A binder for this bacterial RidA family protein faces a mixed surface, where small nonpolar side chains and glycine-containing loops lie among charged groups. It has to cover the nonpolar parts without leaving the charged ones short of water or partners. The binder here is a nanobody, numbered sequentially along its chain. All structures and outcomes are model predictions, so experiments might show something different.

Target: MARIPIAPPGMKDQRPRYTLGWRVGNTIYVAGQLPYDKDGNLVGKGDIKAQTRRIFEQIKMIVEAGGGKMDDVVKVTVFVIDVRYREAYGEVRSEFFGPNPPASTLVQISNLAIPEALIEIEAVAALDS

Starting nanobody: QVQLVESGGGSVQAGGSLRLSCAASGVTDIRIFMGWFRQAPGKQREFVAAISARSGSAYYADSVKGRFTITRDNAKNTMYLQMDSLKPEDTAVYYCNAQFISKTDELLEYWGQGTQVTVSS

Predicted starting complex, target first:
């Protein structure tokens, strides 16, 4: 089964540190996303909704670069530094998914890799063809 | 064999408009993105805009947001870049770019020959 590394136009390529995503057959694996601009600087300091929206925009670009669409996302795993962000996260998530949103895990963790990051999201998409 | 053919380049005064076209032929694979990059003399090639083949979502470099619009015509396998409110800084060779996934699951990238855009003050 072929493995295709994903490098969306307009996003900073993180290789060789890690690949933003992999397409394996009809499955797309999206690396955990932090809310970066095109230059690798954090977006939305102190703003959970801005960070969440930026991350979902990044996930959408990666899934599309793998030949999918956002409706193909079947699983998200969400790491927050404060579980009380759940409602605000959910409001933004609804902007990106239709009536059948992905299976979801949300957990609180102590820290993310960047101190000002409030949230990180990884995703899996399953293509229908 | 995929071929990309740009057209619509030329010279305009600042504040003017141009519309670039990129016609793709020989497409037998899954098209992922089509887009535009540009290169001014002595500078690195930079991203301008892209459009997703499946969703139609458009993405823009900050320097062109609000002034440029990328669209597509799937029936003609053609992509367009409407460039409004042009500035001398927009002067560059504009390259059409396309990304495909081959039948053997390889990511393939194709470039057009480029079309000159010149914006005079």
């Amino acid at each position: 089964m072929a493995r295709i590394p994903i490098a969306p136009p307009g996003m900073k390529d993180q290789r060789p540190r890690y690949t933003l995503g992999w397409r394996v057959g009809n499955t797309i694996y999206v690396a955990g996303q932090l809310p970066y601009d095109k230059d690798g600087n954090l977006v939305g300091k102190g703003d959970i909704k801005a960070q969440t929206r930026r991350i979902f925009e990044q996930i959408k670009m990666i899934v599309e670069a793998g030949g999918g669409k956002m409706d193909d996302v079947v699983k998200v795993t969400v790491f927050v530094i404060d579980v009380r962000y759940r409602e605000a996260y959910g409001e933004v998530r609804s902007e990106f998914f239709g009536p059948n949103p992905p299976a979801s895990t949300l957990v609180q963790i102590s820290n993310l890799a960047i101190p000002e990051a409030l949230i990180e999201i990884e995703a899996v998409a399953a293509l229908d063809s | 064999q995929v071929q990309l053919v740009e057209s619509g380049g030329g010279s305009v005064q600042a504040g003017g408009s141009l519309r670039l076209s990129c016609a793709a032929s020989g497409v037998t694979d899954i098209r992922i993105f089509m887009g535009w990059f540009r290169q001014a003399p002595g500078k690195q090639r930079e991203f301008v805009a892209a459009i997703s083949a499946r969703s139609g979502s458009a993405y823009y470099a900050d320097s062109v947001k609000g002034r440029f619009t990328i669209t597509r015509d799937n029936a003609k396998n053609t992509m367009y870049l409407q460039m409004d409110s042009l500035k001398p800084e927009d002067t560059a060779v504009y390259y059409c770019n396309a990304q495909f996934i081959s039948k053997t699951d390889e990511l393939l990238e194709y470039w057009g020959q480029g079309t000159q855009v010149t914006v005079s003050s």

Each trial makes one edit to the parent sequence, the best nanobody so far, and is compared with it.

## Trial 1: Asp105 to Met

Binder Asp105, in CDR3, rests against target Ala2 and Ile4. Does Met make the association less stable?

Result: No, predicted stability is about the same, and Asp stays. Met touches target Ala2, Arg23 and Gly25, apparently trading one modest set of contacts for another. The negative charge seems dispensable.

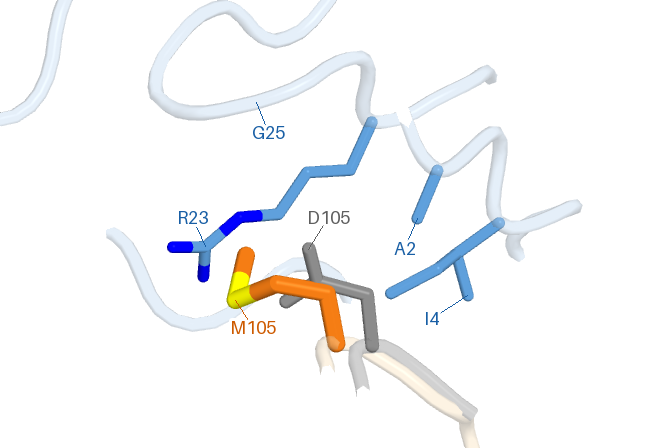
Asp105 to Met beside target Ala2, Ile4, Arg23 and Gly25, with the old side chain gray, the new one orange and target residues blue. These views use one predicted model apiece and draw its polar contacts as dashes; the text follows the consensus of the predictions, so the two can differ.

## Trial 2: Ile101 to Leu

Binder Ile101, in CDR3, lies against target Ile4 and Arg23. How would you describe the impact of Leu on binding?

Result: Negative, in the prediction, so Ile stays. Leu cannot be placed reliably. The two are isomers, which suggests that shape matters here, perhaps Ile's branch next to the backbone.

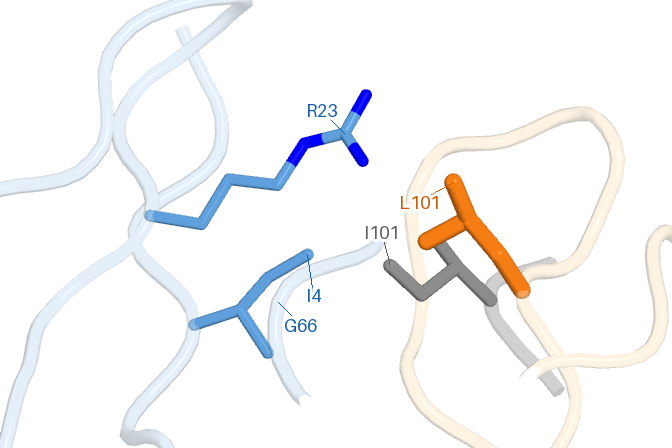
Ile101 to Leu, with target Ile4, Arg23 and Gly66.

## Trial 3: Tyr59 to Leu

Binder Tyr59, in CDR2, contacts target Met61 and hydrogen-bonds to target Glu64. Is Leu harmful or helpful to the complex?

Result: Harmful, as modelled, and the edit is dropped. The binding geometry becomes uncertain. Leu is nonpolar but has neither a flat ring nor a hydroxyl, so it probably cannot serve both partners.

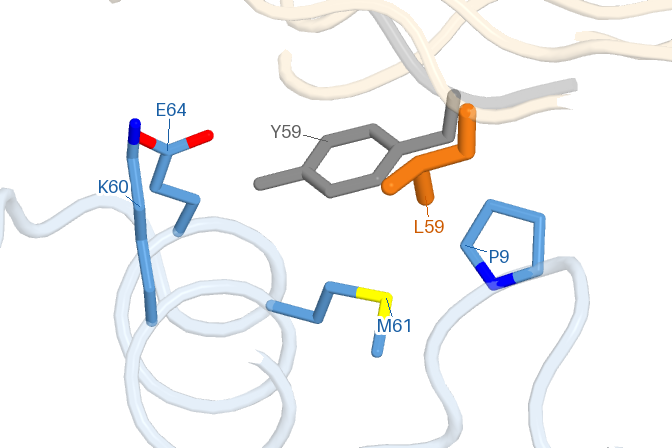
Tyr59 to Leu, with target Pro9, Lys60, Met61 and Glu64.

## Trial 4: Tyr59 to Ala

Binder Tyr59 still bridges target Met61 and Glu64. Is the nanobody a worse binder with Ala here than the parent sequence is?

Result: Yes, it is predicted to bind far worse, and Tyr stays. Again no dependable arrangement emerges. Ala gives up most of the nonpolar bulk as well as the hydrogen bond, which may be why it costs more than Leu.

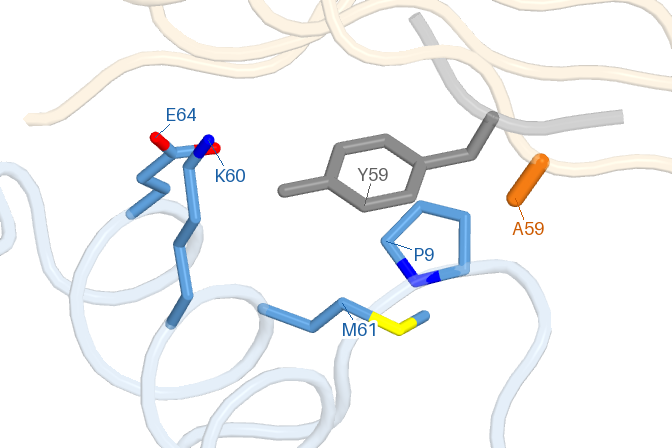
Tyr59 to Ala, with target Pro9, Lys60, Met61 and Glu64.

## Trial 5: Asp105 to Gly

Binder Asp105 sits beside target Ala2 and Ile4. If the parent sequence acquired Gly here, which way would binding move?

Result: Downward, by prediction, so Asp remains. The model cannot settle on a placement. Since Met is tolerated, lost charge is an unlikely cause; more plausibly, Gly removes side-chain contact or loosens the loop.

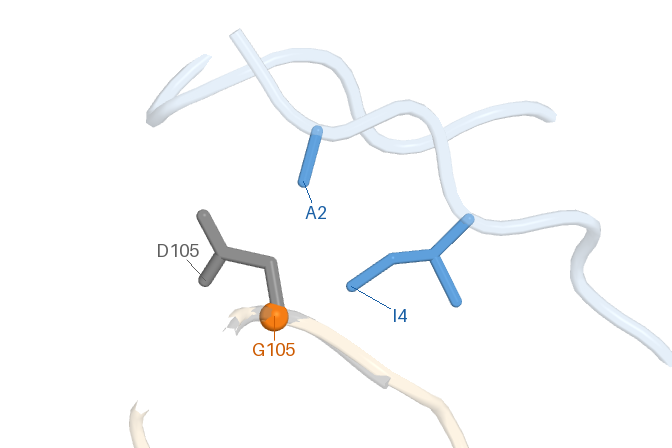
Asp105 to Gly, with target Ala2 and Ile4.

## Trial 6: Ser52 to Met

Binder Ser52, in CDR2, touches target Glu64. Does binding rise with Met?

Result: Yes, predicted binding rises greatly, and Met52 joins the parent sequence. Met keeps the Glu64 contact and reaches target Pro9, probably filling nonpolar space that Ser leaves open.

Its neighbors shift too. Binder Arg54 gains a salt bridge to target Asp72 and contact with Lys69, while binder Ile32 reaches target Gly67. Binder Phe33 loses target Glu64 and Ala65, and binder Asp105 eases away from target Ala2. The benefit may come partly from this resettling.

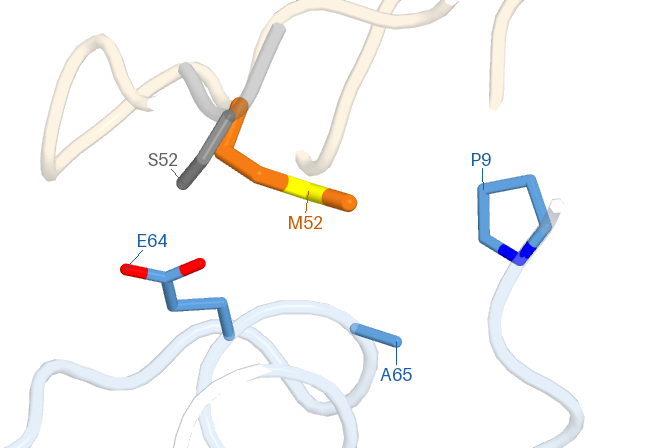
Ser52 to Met, with target Pro9, Glu64 and Ala65.

## Trial 7: Asp105 to Met

With Met52 in place, binder Asp105 only grazes target Ala2, Ile4, Arg23 and Gly25. Does Met at 105 now make the association less stable?

Result: No, computed stability is about the same, and Asp is kept. Met again meets target Ala2, Arg23 and Gly25, so closer contact here does not seem to be enough for a gain.

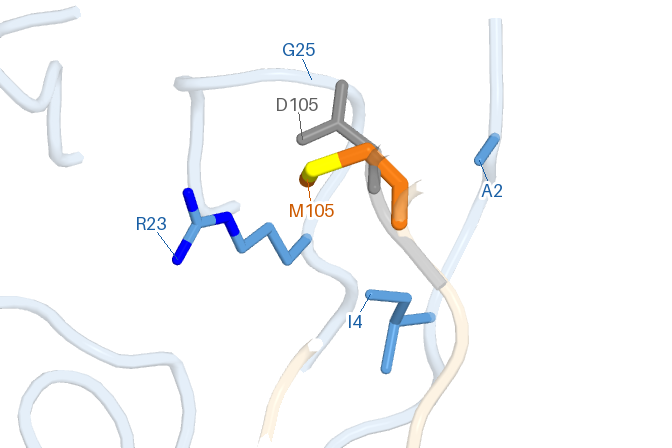
Asp105 to Met, with target Ala2, Ile4, Arg23 and Gly25.

## Trial 8: Ile32 to Trp

Binder Ile32, in CDR1, leans on target Ala65 and Gly67. What impact does Trp have on binding?

Result: A negative one, as modelled, so Ile stays. Trp spreads across target Ile4, Ile6, Arg23, Ala65 and Gly66. Binder Met52 and Asp105 gain target Ala65 and Ala2 respectively, but binder Ile101 loses target Arg23, and binder Asp62 loses target Lys38. The large ring may displace better-fitting contacts.

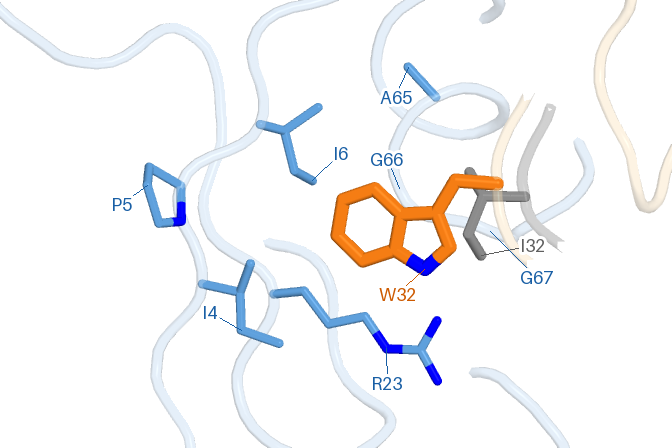
Ile32 to Trp, with target Ile4, Ile6, Arg23, Ala65, Gly66 and Gly67.

## Trial 9: Leu107 to Gly

Binder Leu107, in CDR3, rests on target Ile4. Is Gly harmful or helpful to the complex?

Result: Neither; the prediction is roughly neutral, and Leu is retained. Gly only brushes Ile4, while binder Phe33 regains target Ala65. Either Leu contributes little or that adjustment compensates.

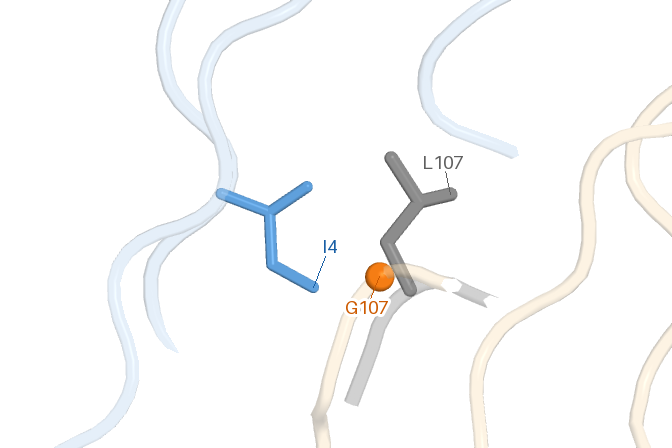
Leu107 to Gly, with target Ile4.

## Trial 10: Phe33 to Trp

Binder Phe33, in CDR1, lies against target Pro9. Does Trp make a worse binder than the parent sequence?

Result: No, it is predicted to bind better, and Trp33 is carried forward. Trp holds Pro9 and also reaches target Ala65. Proline rings sit well against aromatic faces, and this broader, somewhat more polar ring may suit the spot better.

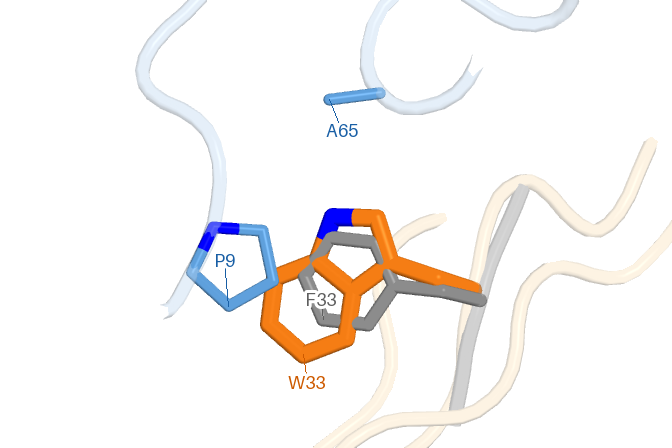
Phe33 to Trp, with target Pro9 and Ala65.

## Trial 11: Trp33 to Tyr

Binder Trp33 spans target Pro9 and Ala65. With Tyr in its place, which way would binding move?

Result: Probably nowhere; predicted binding stays flat, and Trp remains. Tyr keeps only Pro9, so the Ala65 contact is unlikely to explain Trp's advantage over Phe. Trp and Tyr both have electron-rich rings with a polar group, which may matter more.

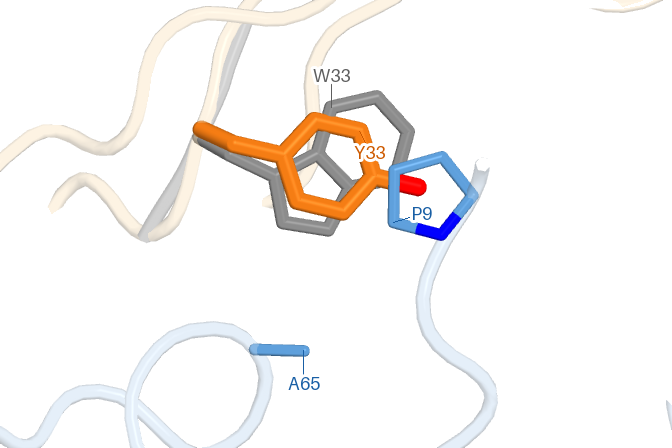
Trp33 to Tyr, with target Pro9 and Ala65.

## Trial 12: Ile32 to Pro

Binder Ile32 contacts target Ala65 and Gly67. Does binding rise with Pro?

Result: No, computed binding falls, and the edit is discarded. Pro keeps Ala65 but loses Gly67. Its ring has less reach and restricts the backbone, either of which could spoil the fit of CDR1.

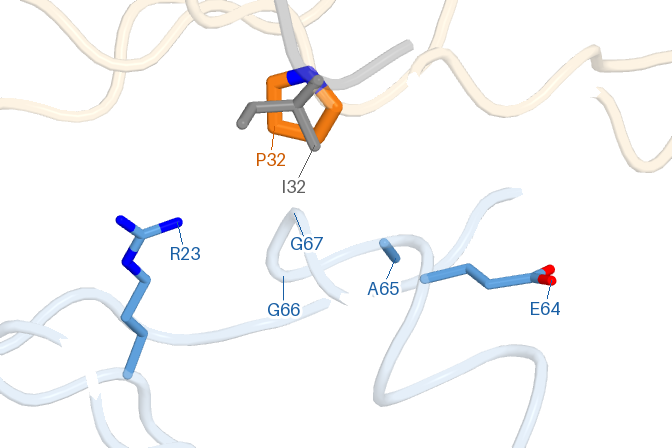
Ile32 to Pro, with target Arg23, Glu64, Ala65, Gly66 and Gly67.

## Trial 13: Ser55 to Asp

Binder Ser55, in CDR2, sits against target Glu64 and hydrogen-bonds to it. Does Asp make the association less stable?

Result: Yes, the modelled association becomes far less stable, so Ser stays. No trustworthy placement is found. Asp replaces a hydrogen-bond donor with a negative charge beside Glu64, making repulsion the likely cause.

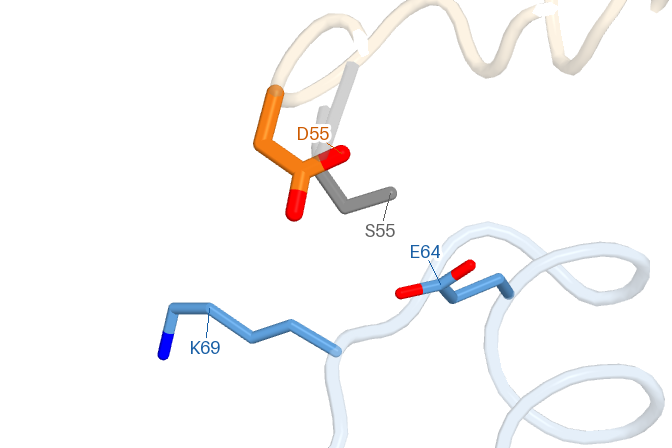
Ser55 to Asp, with target Glu64 and Lys69.

## Trial 14: Ser55 to Val

Binder Ser55 still offers its hydrogen bond to target Glu64. How would you describe the impact of Val on binding?

Result: Negligible, by prediction, and Ser is kept. Val loses the hydrogen bond but nestles against target Glu64 and Lys69. The bond appears replaceable, perhaps by contact with the hydrocarbon stems of these side chains.

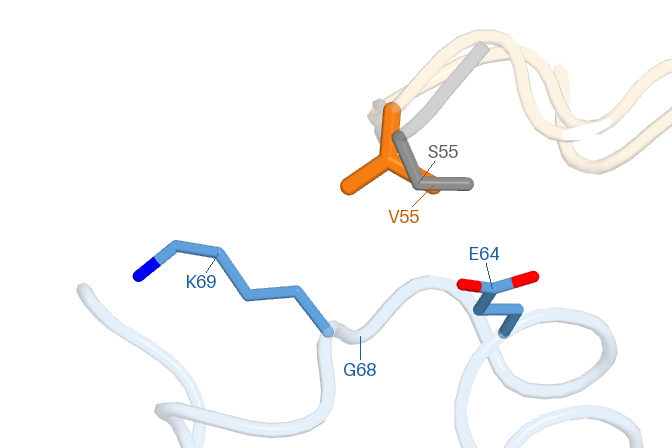
Ser55 to Val, with target Glu64, Gly68 and Lys69.

## Trial 15: Ser55 to Tyr

Binder Ser55 presents a small hydroxyl side chain to target Glu64. Is Tyr harmful or helpful to the complex?

Result: Very harmful, as computed, and Ser remains. Tyr finds no lasting contact with the target. Binder Asp105 regains target Ala2, but binder Ile32 loses target Gly67 and binder Arg54 loses its close contact with target Lys69. The ring is probably too bulky and unsettles its neighbors.

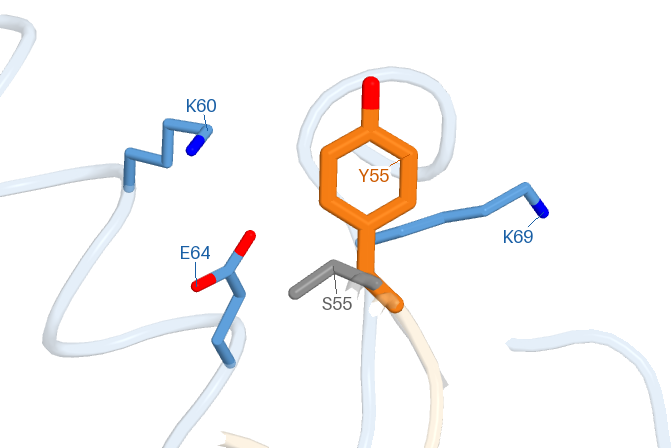
Ser55 to Tyr, with target Lys60, Glu64 and Lys69.

## Trial 16: Ile32 to Leu

Binder Ile32 rests against target Ala65 and Gly67. Does the nanobody bind worse with Leu than the parent sequence does?

Result: No, it is expected to bind better, and Leu32 enters the parent sequence. Leu only skims target Arg23 and the stretch from Glu64 to Gly67, while binder Asp105 recovers target Ala2. These contacts do not clearly explain the gain, though Leu's shape may let the loops settle more easily.

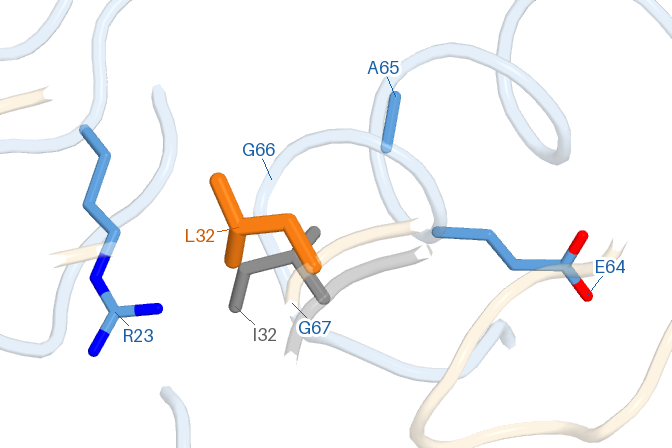
Ile32 to Leu, with target Arg23, Glu64, Ala65, Gly66 and Gly67.

## Trial 17: Ser55 to Gln

Binder Ser55 retains its hydrogen bond to target Glu64. If the parent sequence acquired Gln here, which way would binding move?

Result: Most likely nowhere; the prediction stays flat, and Ser stays. Gln leaves Glu64 and lies along target Lys69. Uncharged and flexible, it seems to avoid both the repulsion proposed for Asp and the crowding proposed for Tyr.

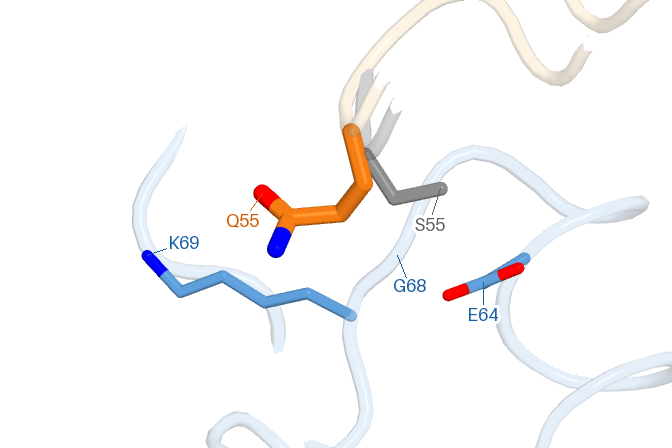
Ser55 to Gln, with target Glu64, Gly68 and Lys69.

## Trial 18: Leu32 to Phe

Binder Leu32 lightly touches target Arg23 and Glu64 through Gly67. Does binding rise with Phe?

Result: No, predicted binding falls, and Leu is kept. Phe presses against target Ile4, Arg23, Ala65, Gly66 and Gly67, and binder Arg31 comes close to the likewise positive target Arg23. As with Trp, a ring here adds contact but seems to disturb its surroundings.

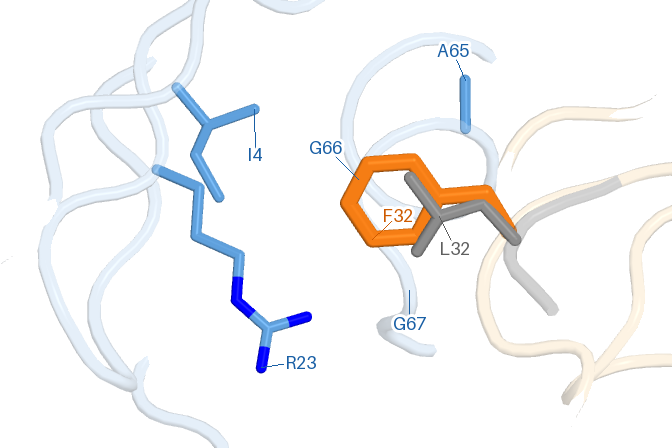
Leu32 to Phe, with target Ile4, Arg23, Ala65, Gly66 and Gly67.

## The final design

The best design carries Ile32 to Leu, Phe33 to Trp and Ser52 to Met. It is predicted to bind far better than the starting nanobody, and its interface is modelled with confidence.

Final nanobody: QVQLVESGGGSVQAGGSLRLSCAASGVTDIRLWMGWFRQAPGKQREFVAAIMARSGSAYYADSVKGRFTITRDNAKNTMYLQMDSLKPEDTAVYYCNAQFISKTDELLEYWGQGTQVTVSS

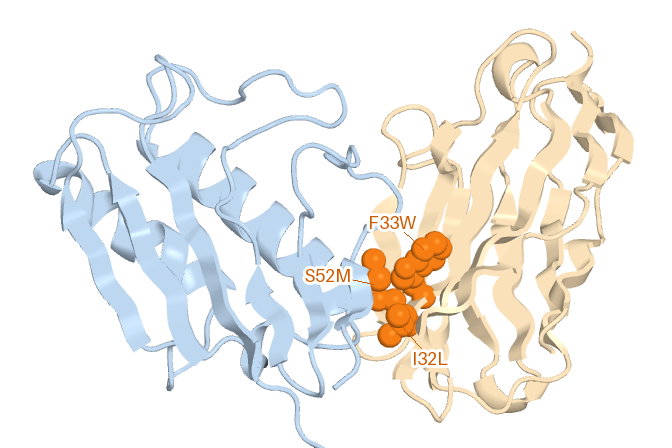
The whole final complex, with the target pale blue, the binder pale orange and the side chains that differ from the start as orange spheres.

## What this target wants

The predictions favor nonpolar cover around target Pro9, supplied by binder Trp33 and Met52 alongside Phe37, Phe47 and Ala50. Met at 52 brings the largest predicted gain, and Tyr serves about as well as Trp at 33.

Along the target's helical surface, they favor keeping binder Tyr59, which contacts target Met61 and, like binder Ser57, hydrogen-bonds to target Lys60 and Glu64. Binder Arg54 forms a salt bridge with target Asp72, though its contribution is untested. Binder position 55 accepts uncharged Ser, Val or Gln, whereas an acid or a bulky ring is predicted to be very costly.

Near target Ile4 and Arg23, shape appears to count for more than the amount of contact. The predictions favor Ile over Leu at binder position 101, but Leu over Ile at 32, where aromatic rings and Pro are best avoided. Binder position 107 tolerates losing its side chain, while 105 accepts Asp or Met but fares worse with Gly.